# Designing a minibinder for a DJ-1/PfpI family protein

The target is a DJ-1/PfpI family protein from Actinomycetes.

Target sequence: MRIDIVVFDGFDELDVFGPFEVLSIAGFDVRLVAVERPGRVTSMRGVELRVPDVLGPADGVIVPGGGWLNRAAEGAWAQAQRGELAAKLSALAPSTRWMASVCTGALLLAAAGLLTGRRATTNRHAYDELRGYDVTVLDERVVDDGDRVTAGALTAGLDLGLWLTERELGAGTADQVAATIEYARTPSR

Starting minibinder: SEIEEIQKEFIKELKEMLKEIKNADLSDEEEDEYQQELIRLAVRFAVKINNAEYELYKKKKQQ

Predicted starting complex, target first:
Amino acid sequence: MRIDIVVFDGFDELDVFGPFEVLSIAGFDVRLVAVERPGRVTSMRGVELRVPDVLGPADGVIVPGGGWLNRAAEGAWAQAQRGELAAKLSALAPSTRWMASVCTGALLLAAAGLLTGRRATTNRHAYDELRGYDVTVLDERVVDDGDRVTAGALTAGLDLGLWLTERELGAGTADQVAATIEYARTPSR
Amino acid sequence: SEIEEIQKEFIKELKEMLKEIKNADLSDEEEDEYQQELIRLAVRFAVKINNAEYELYKKKKQQ
Repeated sequence: MRIDIVVFDGFDELDVFGPFEVLSIAGFDVRLVAVERPGRVTSMRGVELRVPDVLGPADGVIVPGGGWLNRAAEGAWAQAQRGELAAKLSALAPSTRWMASVCTGALLLAAAGLLTGRRATTNRHAYDELRGYDVTVLDERVVDDGDRVTAGALTAGLDLGLWLTERELGAGTADQVAATIEYARTPSR
Repeated sequence: SEIEEIQKEFIKELKEMLKEIKNADLSDEEEDEYQQELIRLAVRFAVKINNAEYELYKKKKQQ
């Protein structure tokens, strides 16, 4: 199963690196992909990545947040204003098994029209904005709405990765990954 | 809070590693290795934050 994790200038490191590591350990074909063209992408805190791959056909797509709440010049808000990422996500959605988000990445999915009428979550400080897209917003770490799976902020990218691992490969594999990274799972669902 | 302190440590260690990378004339292979170290650093701190949150959850359950 191929999973593309989108990166753009201003991405939140934890939103990307959390699910990347979990899903890679689980044995998925995980790739960091740029929005429009290969090149260097710089995170919100200055991590520069060489990203040779570009967002394209994949079995799953994960969209991170970063820089939405403060309307940063680089980040998820800026990507929504440019529109190219939302257009690509909308075009790719019919051929993917699922699309997922971490943090304010949910607002990028919403801007692409991919969360209309769905149950979802995001960063708690963006709940009202997400509701404005005709989304039923739930106060949960991970909301699984079938082919849309959304996670909250901070460490929720790890929870998203473990959720997807459990869903695709089973609870035993998810438990092994959690043990490998020494992750203490909070009992709630 | 403990979680805020862990976040400050993460930012500090991240900045230190980025300084090392910026000052080095790295091959493509060396850049890939540092990218993996940055990913592992980020995951270690995300796990620390989650585990601190889980300990707080356990304390609330015991009350």

All structures and binding effects described here are computed, and none has been measured.

## Along the binder's second helix

The first round makes the edit E31→D in the binder, where the glutamate forms salt bridges with the target's R40 and R50. The variant is expected to be a weaker binder than the starting design. Aspartate keeps both bridges and also rests against R50, so the contacts do not explain the decline.

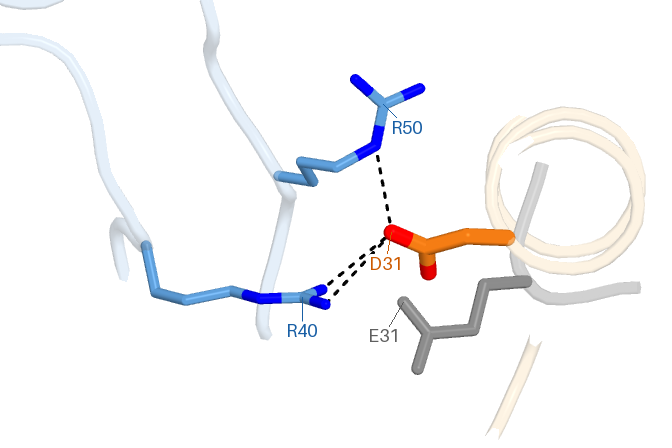
E31→D beside the target's R40 and R50, with the old side chain gray, the new one orange and target residues blue. Only one of the repeated predictions is pictured each time, with dashes for its possible hydrogen bonds; the text goes by what most predictions agree on, which may be fewer bonds.

Next comes I39→W, replacing a binder isoleucine that lies against the target's F17, F20 and E21. This is predicted to diminish binding sharply. The complex can no longer be modelled with confidence. Tryptophan is also hydrophobic, but its rigid double ring is probably too large for this space.

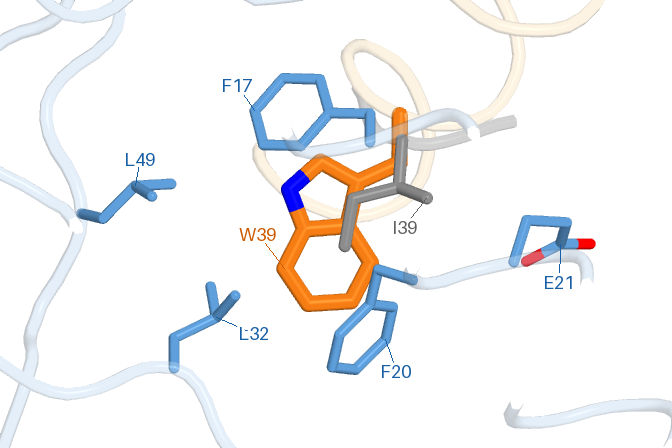
I39→W with the target's F17, F20, E21, L32 and L49.

The binder's E53 only grazes the target's L154 and T155, and the next round tries E53→H. It scores far below the starting design, and no reliable binding arrangement emerges. Such faint contacts cannot account for so large an effect, though the lost negative charge may matter.

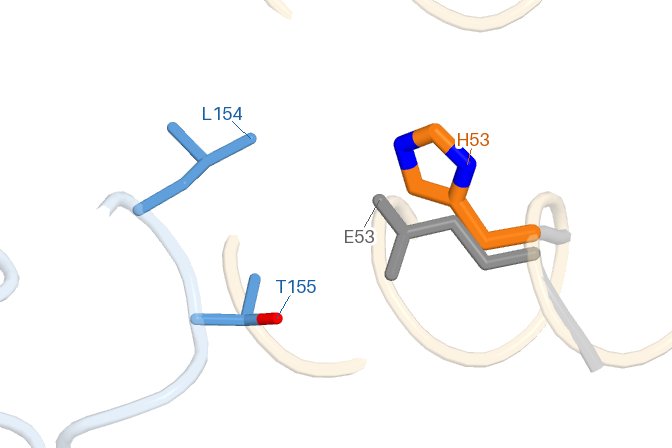
E53→H near the target's L154 and T155.

Q35→V changes a binder glutamine that sits against the target's L49. The result is expected to be a stronger binder, and it becomes the best design so far. Valine keeps the L49 contact, while the binder's L38 gains one with the target's V47 and its E31 loses the bridge to R50. A compact nonpolar side chain likely suits a leucine neighbor better than a polar amide does.

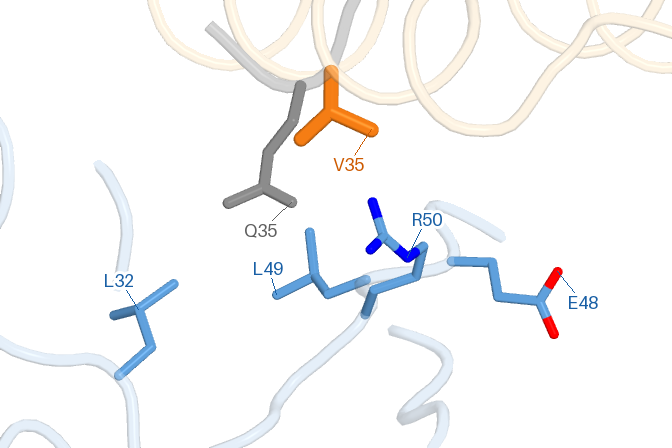
Q35→V with the target's L32, E48, L49 and R50.

## Facing the target's Y183 loop

The binder's N50 lies against the target's Y183 and hydrogen bonds to both that residue and the backbone of A184. With N50→M, the design scores far below the best design so far. Methionine contacts the target's T155 and L158 instead and makes neither hydrogen bond. The new packing seems a poor substitute for those polar links.

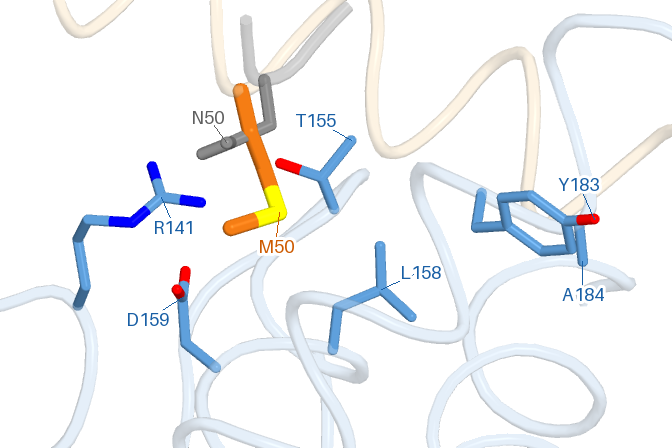
N50→M among the target's T155, L158, Y183 and A184.

The same asparagine, with its bonds to Y183 and A184, is then changed by N50→H. This edit is predicted to boost binding and is carried forward. Histidine retains the Y183 packing and the A184 backbone bond, although the bond to Y183 is absent in this model. The binder's Y54 now meets the target's R185 and hydrogen bonds to T186. A polar ring plausibly works because it combines hydrogen bonding with a flat surface for packing.

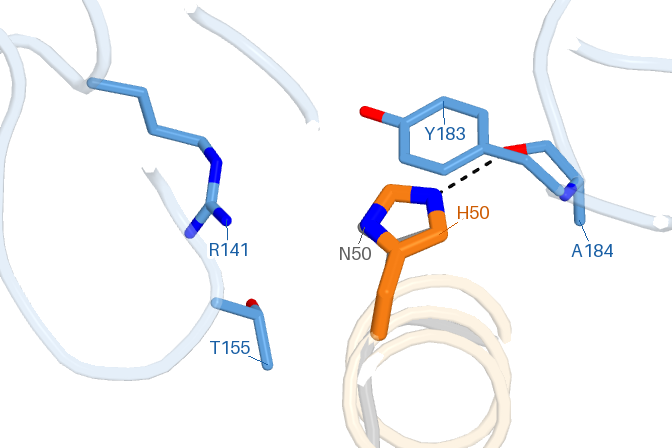
N50→H with the target's R141, T155, Y183 and A184.

## Around the target's arginines

On the binder's first helix, I11→E replaces a residue that just brushes the target's R45. It scores about level with the best design so far and is not kept. The glutamate does form a salt bridge with R45, but an exposed ion pair may gain little over leaving both charges in water.

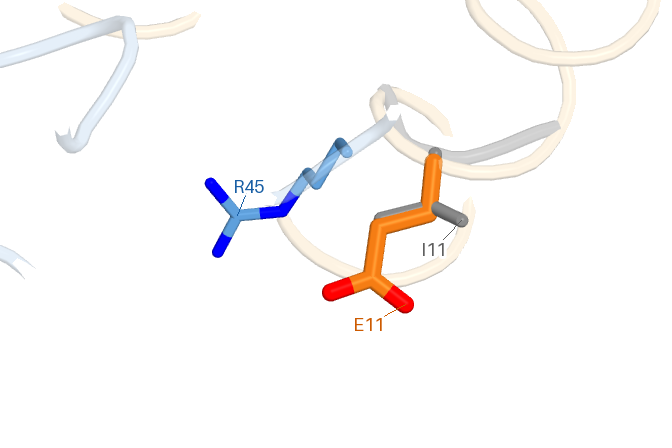
I11→E next to the target's R45.

One round combines D28→E, E31→D and E53→R. In the best design so far, the binder's D28 bridges to the target's R40 and R50, E31 to R40, and E53 to R141. The combination is expected to be a much weaker binder. E28 trades its bridges for a backbone hydrogen bond with R50, D31 pairs with R50 rather than R40, and R53 brings a positive charge close to R141. Repulsion there is a plausible cause, but E31→D is also unfavorable alone, and the effects cannot be separated.

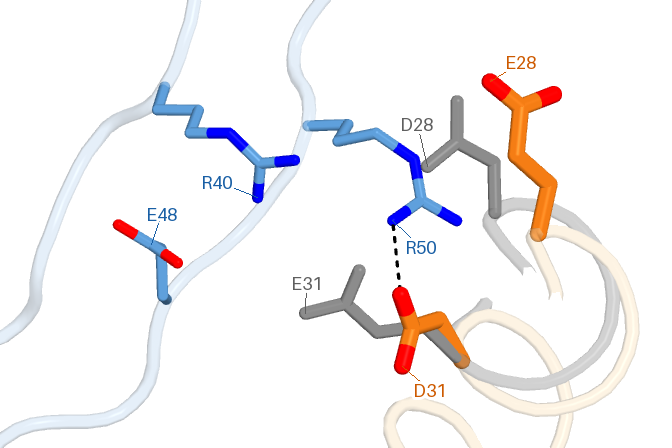
E31→D and D28→E with the target's R40, E48 and R50.

## The middle of the second helix

Another round brings together D28→E, Y34→H and A42→F. The binder's D28 pairs with the target's R40 and R50, Y34 has no lasting target contact, and A42 touches F17. Together they score above the best design so far, and all three are carried forward.

E28 rests on R50 without a salt bridge, and H34 still makes no stable contact. F42 spreads across the target's E13, L14, F17 and V47. The binder's V43 and F45 also gain contacts with F17 and L14 respectively, while its F10 leaves L14 and its E53 loses the R141 bridge. Fuller coverage of this largely hydrophobic patch is a reasonable explanation, but no edit is isolated, so the credit belongs to the set.

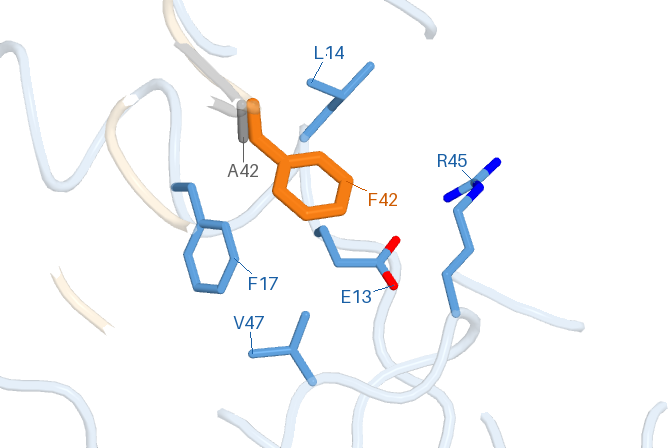
A42→F with the target's E13, L14, F17, R45 and V47.

A46→G removes a binder methyl group that nestles against the target's T155 and L158. Predicted binding is essentially unchanged, and alanine stays. Glycine makes only faint contact with the target's L14, T155 and L158, and the binder's F42 loses touch with L14. The methyl group apparently contributes little.

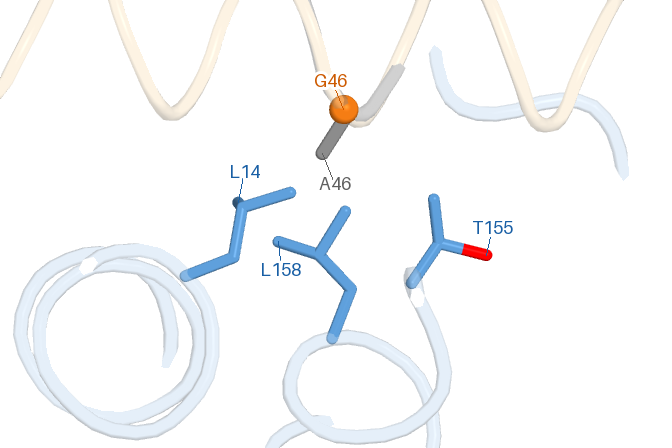
A46→G near the target's L14, T155 and L158.

## The loop and the first helix

The binder's N51 hydrogen bonds to the target backbone at E182 and A184 and also lies against A184. N51→W is predicted to diminish binding. Tryptophan keeps the E182 bond and packs against A184 and P187, but the A184 bond disappears, as do the binder's V43 contact with F17 and V47 contact with I181. An amide can both donate and accept hydrogen bonds, which likely suits this backbone better than a bulky ring that only donates.

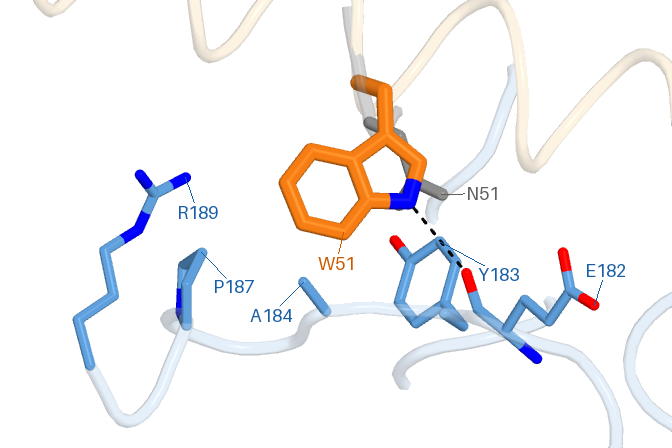
N51→W with the target's E182, Y183, A184 and P187.

L14→F enlarges a first-helix binder residue that leans on the target's R45. It scores much like the best design so far, so leucine remains. Phenylalanine reaches the target's V47 as well as R45, but the binder's L18 loses its own V47 contact. One contact may simply be replacing another.

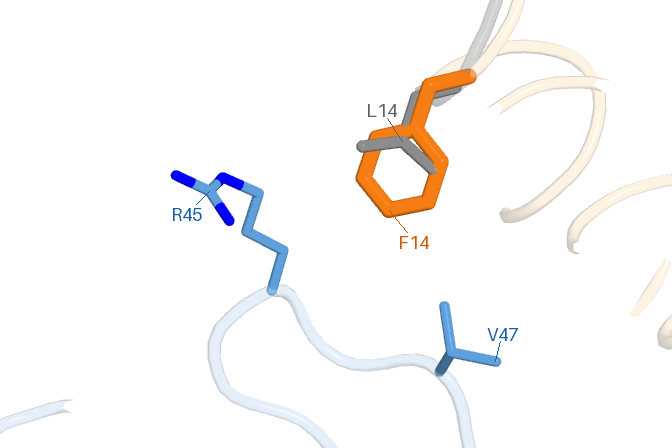
L14→F beside the target's R45 and V47.

In the best design so far, the binder's H50 packs against the target's Y183 and hydrogen bonds to both Y183 and the A184 backbone. H50→L gives what is expected to be a weaker binder. Leucine touches T155, L158 and Y183 but cannot make either bond. As with methionine, the result suggests that this site needs a polar group.

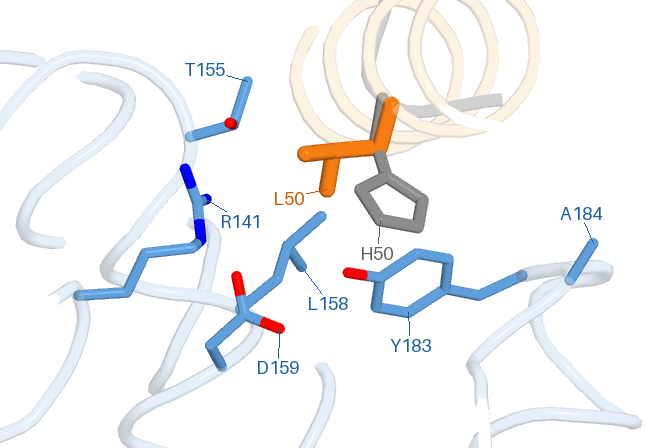
H50→L among the target's T155, L158, Y183 and A184.

I11→E is tried again, now in a design where the binder's I11 has no persistent target contact. No real change in binding is predicted, and the edit is set aside. This time the glutamate finds no partner either, so the position seems peripheral.

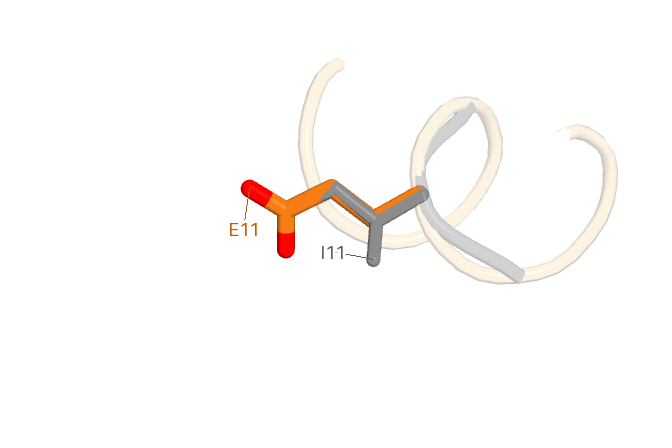
I11→E, with no target residue close enough to be drawn.

## The contact face and flanks of the second helix

A further round joins F42→L, A46→S and I49→H. The binder's F42 covers the target's E13, L14, F17 and V47, its A46 meets T155 and L158, and its I49 meets T155. The trio is predicted to diminish binding greatly, and the model finds no dependable placement for the binder. Shrinking one hydrophobic side chain while making two others polar probably disrupts the packed face, though no single edit can be blamed.

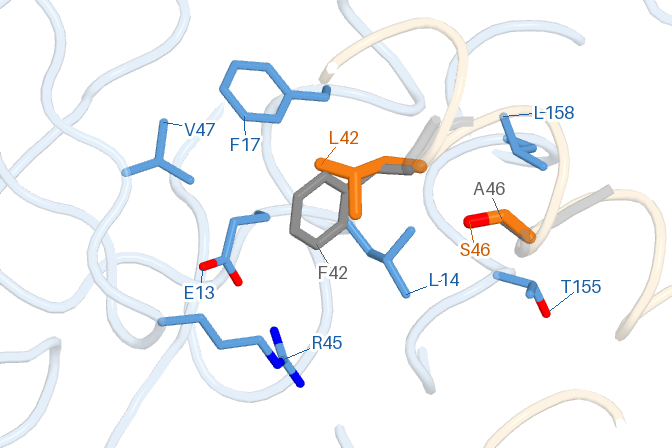
F42→L and A46→S with the target's E13, L14, F17, V47, T155 and L158.

E28→Y alters the binder glutamate resting on the target's R50. The variant scores on a par with the best design so far and is not adopted. Tyrosine also lies against R50, with an added backbone hydrogen bond. A negative charge therefore seems optional here.

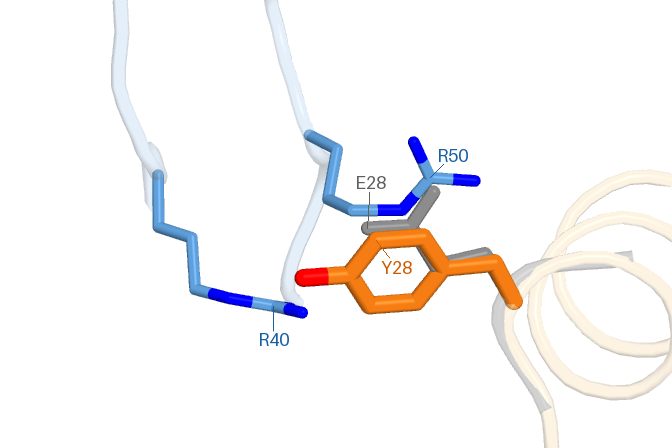
E28→Y with the target's R40 and R50.

D32→K reverses the charge of a binder residue that forms a salt bridge with the target's R50. Binding is expected to stay about the same, and aspartate is retained. Lysine makes no sustained target contact. Its flexible chain can probably turn toward water, and the lost bridge appears dispensable.

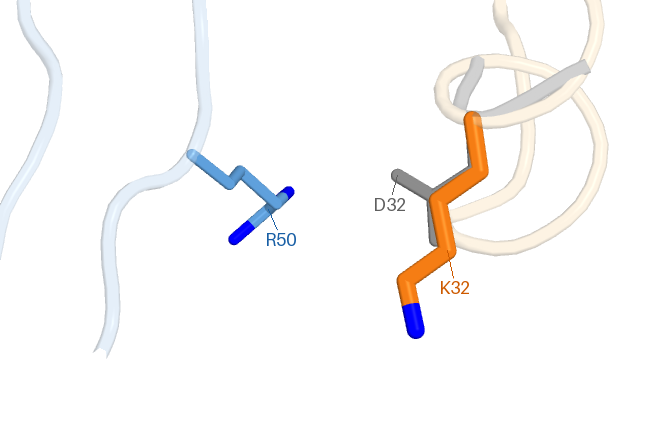
D32→K near the target's R50.

The binder's own R40 lightly touches the target's E21, and the edit is R40→Q. It scores neither clearly above nor below the best design so far, so arginine stays. Glutamine hydrogen bonds to E21, but competition from water may leave little net benefit.

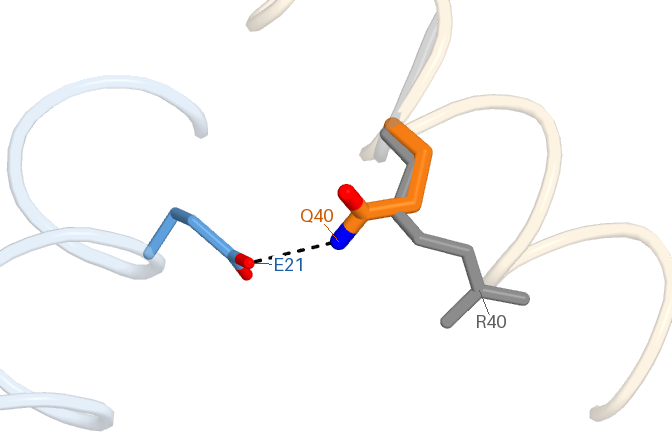
The binder's R40→Q beside the target's E21.

## What the target asks of a binder

The best design overall carries D28→E, Y34→H, Q35→V, A42→F and N50→H. It is expected to be a much stronger binder than the starting design, and its interface is modelled with confidence.

Final sequence: SEIEEIQKEFIKELKEMLKEIKNADLSEEEEDEHVQELIRLFVRFAVKIHNAEYELYKKKKQQ

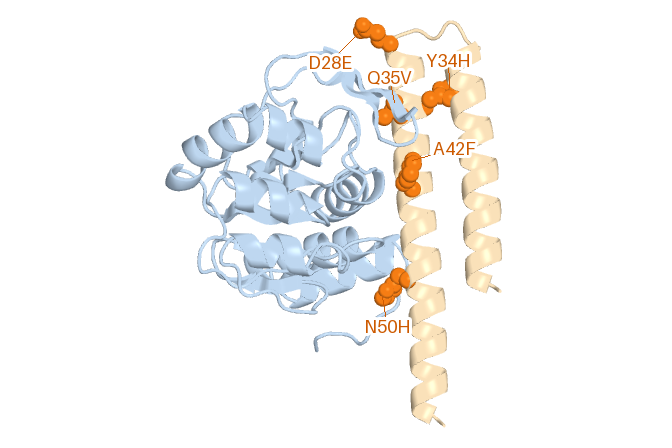
The final complex, with the target pale blue, the binder pale orange and side chains that differ from the start as orange spheres.

The predictions favor a second helix with a well-fitted hydrophobic face. That means a compact nonpolar residue at binder position 35 against the target's L49, and isoleucine rather than tryptophan at 39 against F17 and F20. Phenylalanine at 42 covers the target's L14, F17 and V47, although its benefit is seen only alongside other edits. Alanine or glycine serves at 46.

At the target's E182 to A184 loop, the predictions favor side chains that hydrogen bond to the backbone: histidine at binder position 50 and asparagine at 51. Glutamate is preferred at 31 and is best left in place at 53, whereas positions 11, 14, 28, 32 and 40 tolerate the edits tried without gaining from them. The changes to avoid are tryptophan at 39 or 51, nonpolar residues at 50, aspartate at 31, histidine and possibly arginine at 53, and a combined loss of hydrophobic packing at 42, 46 and 49.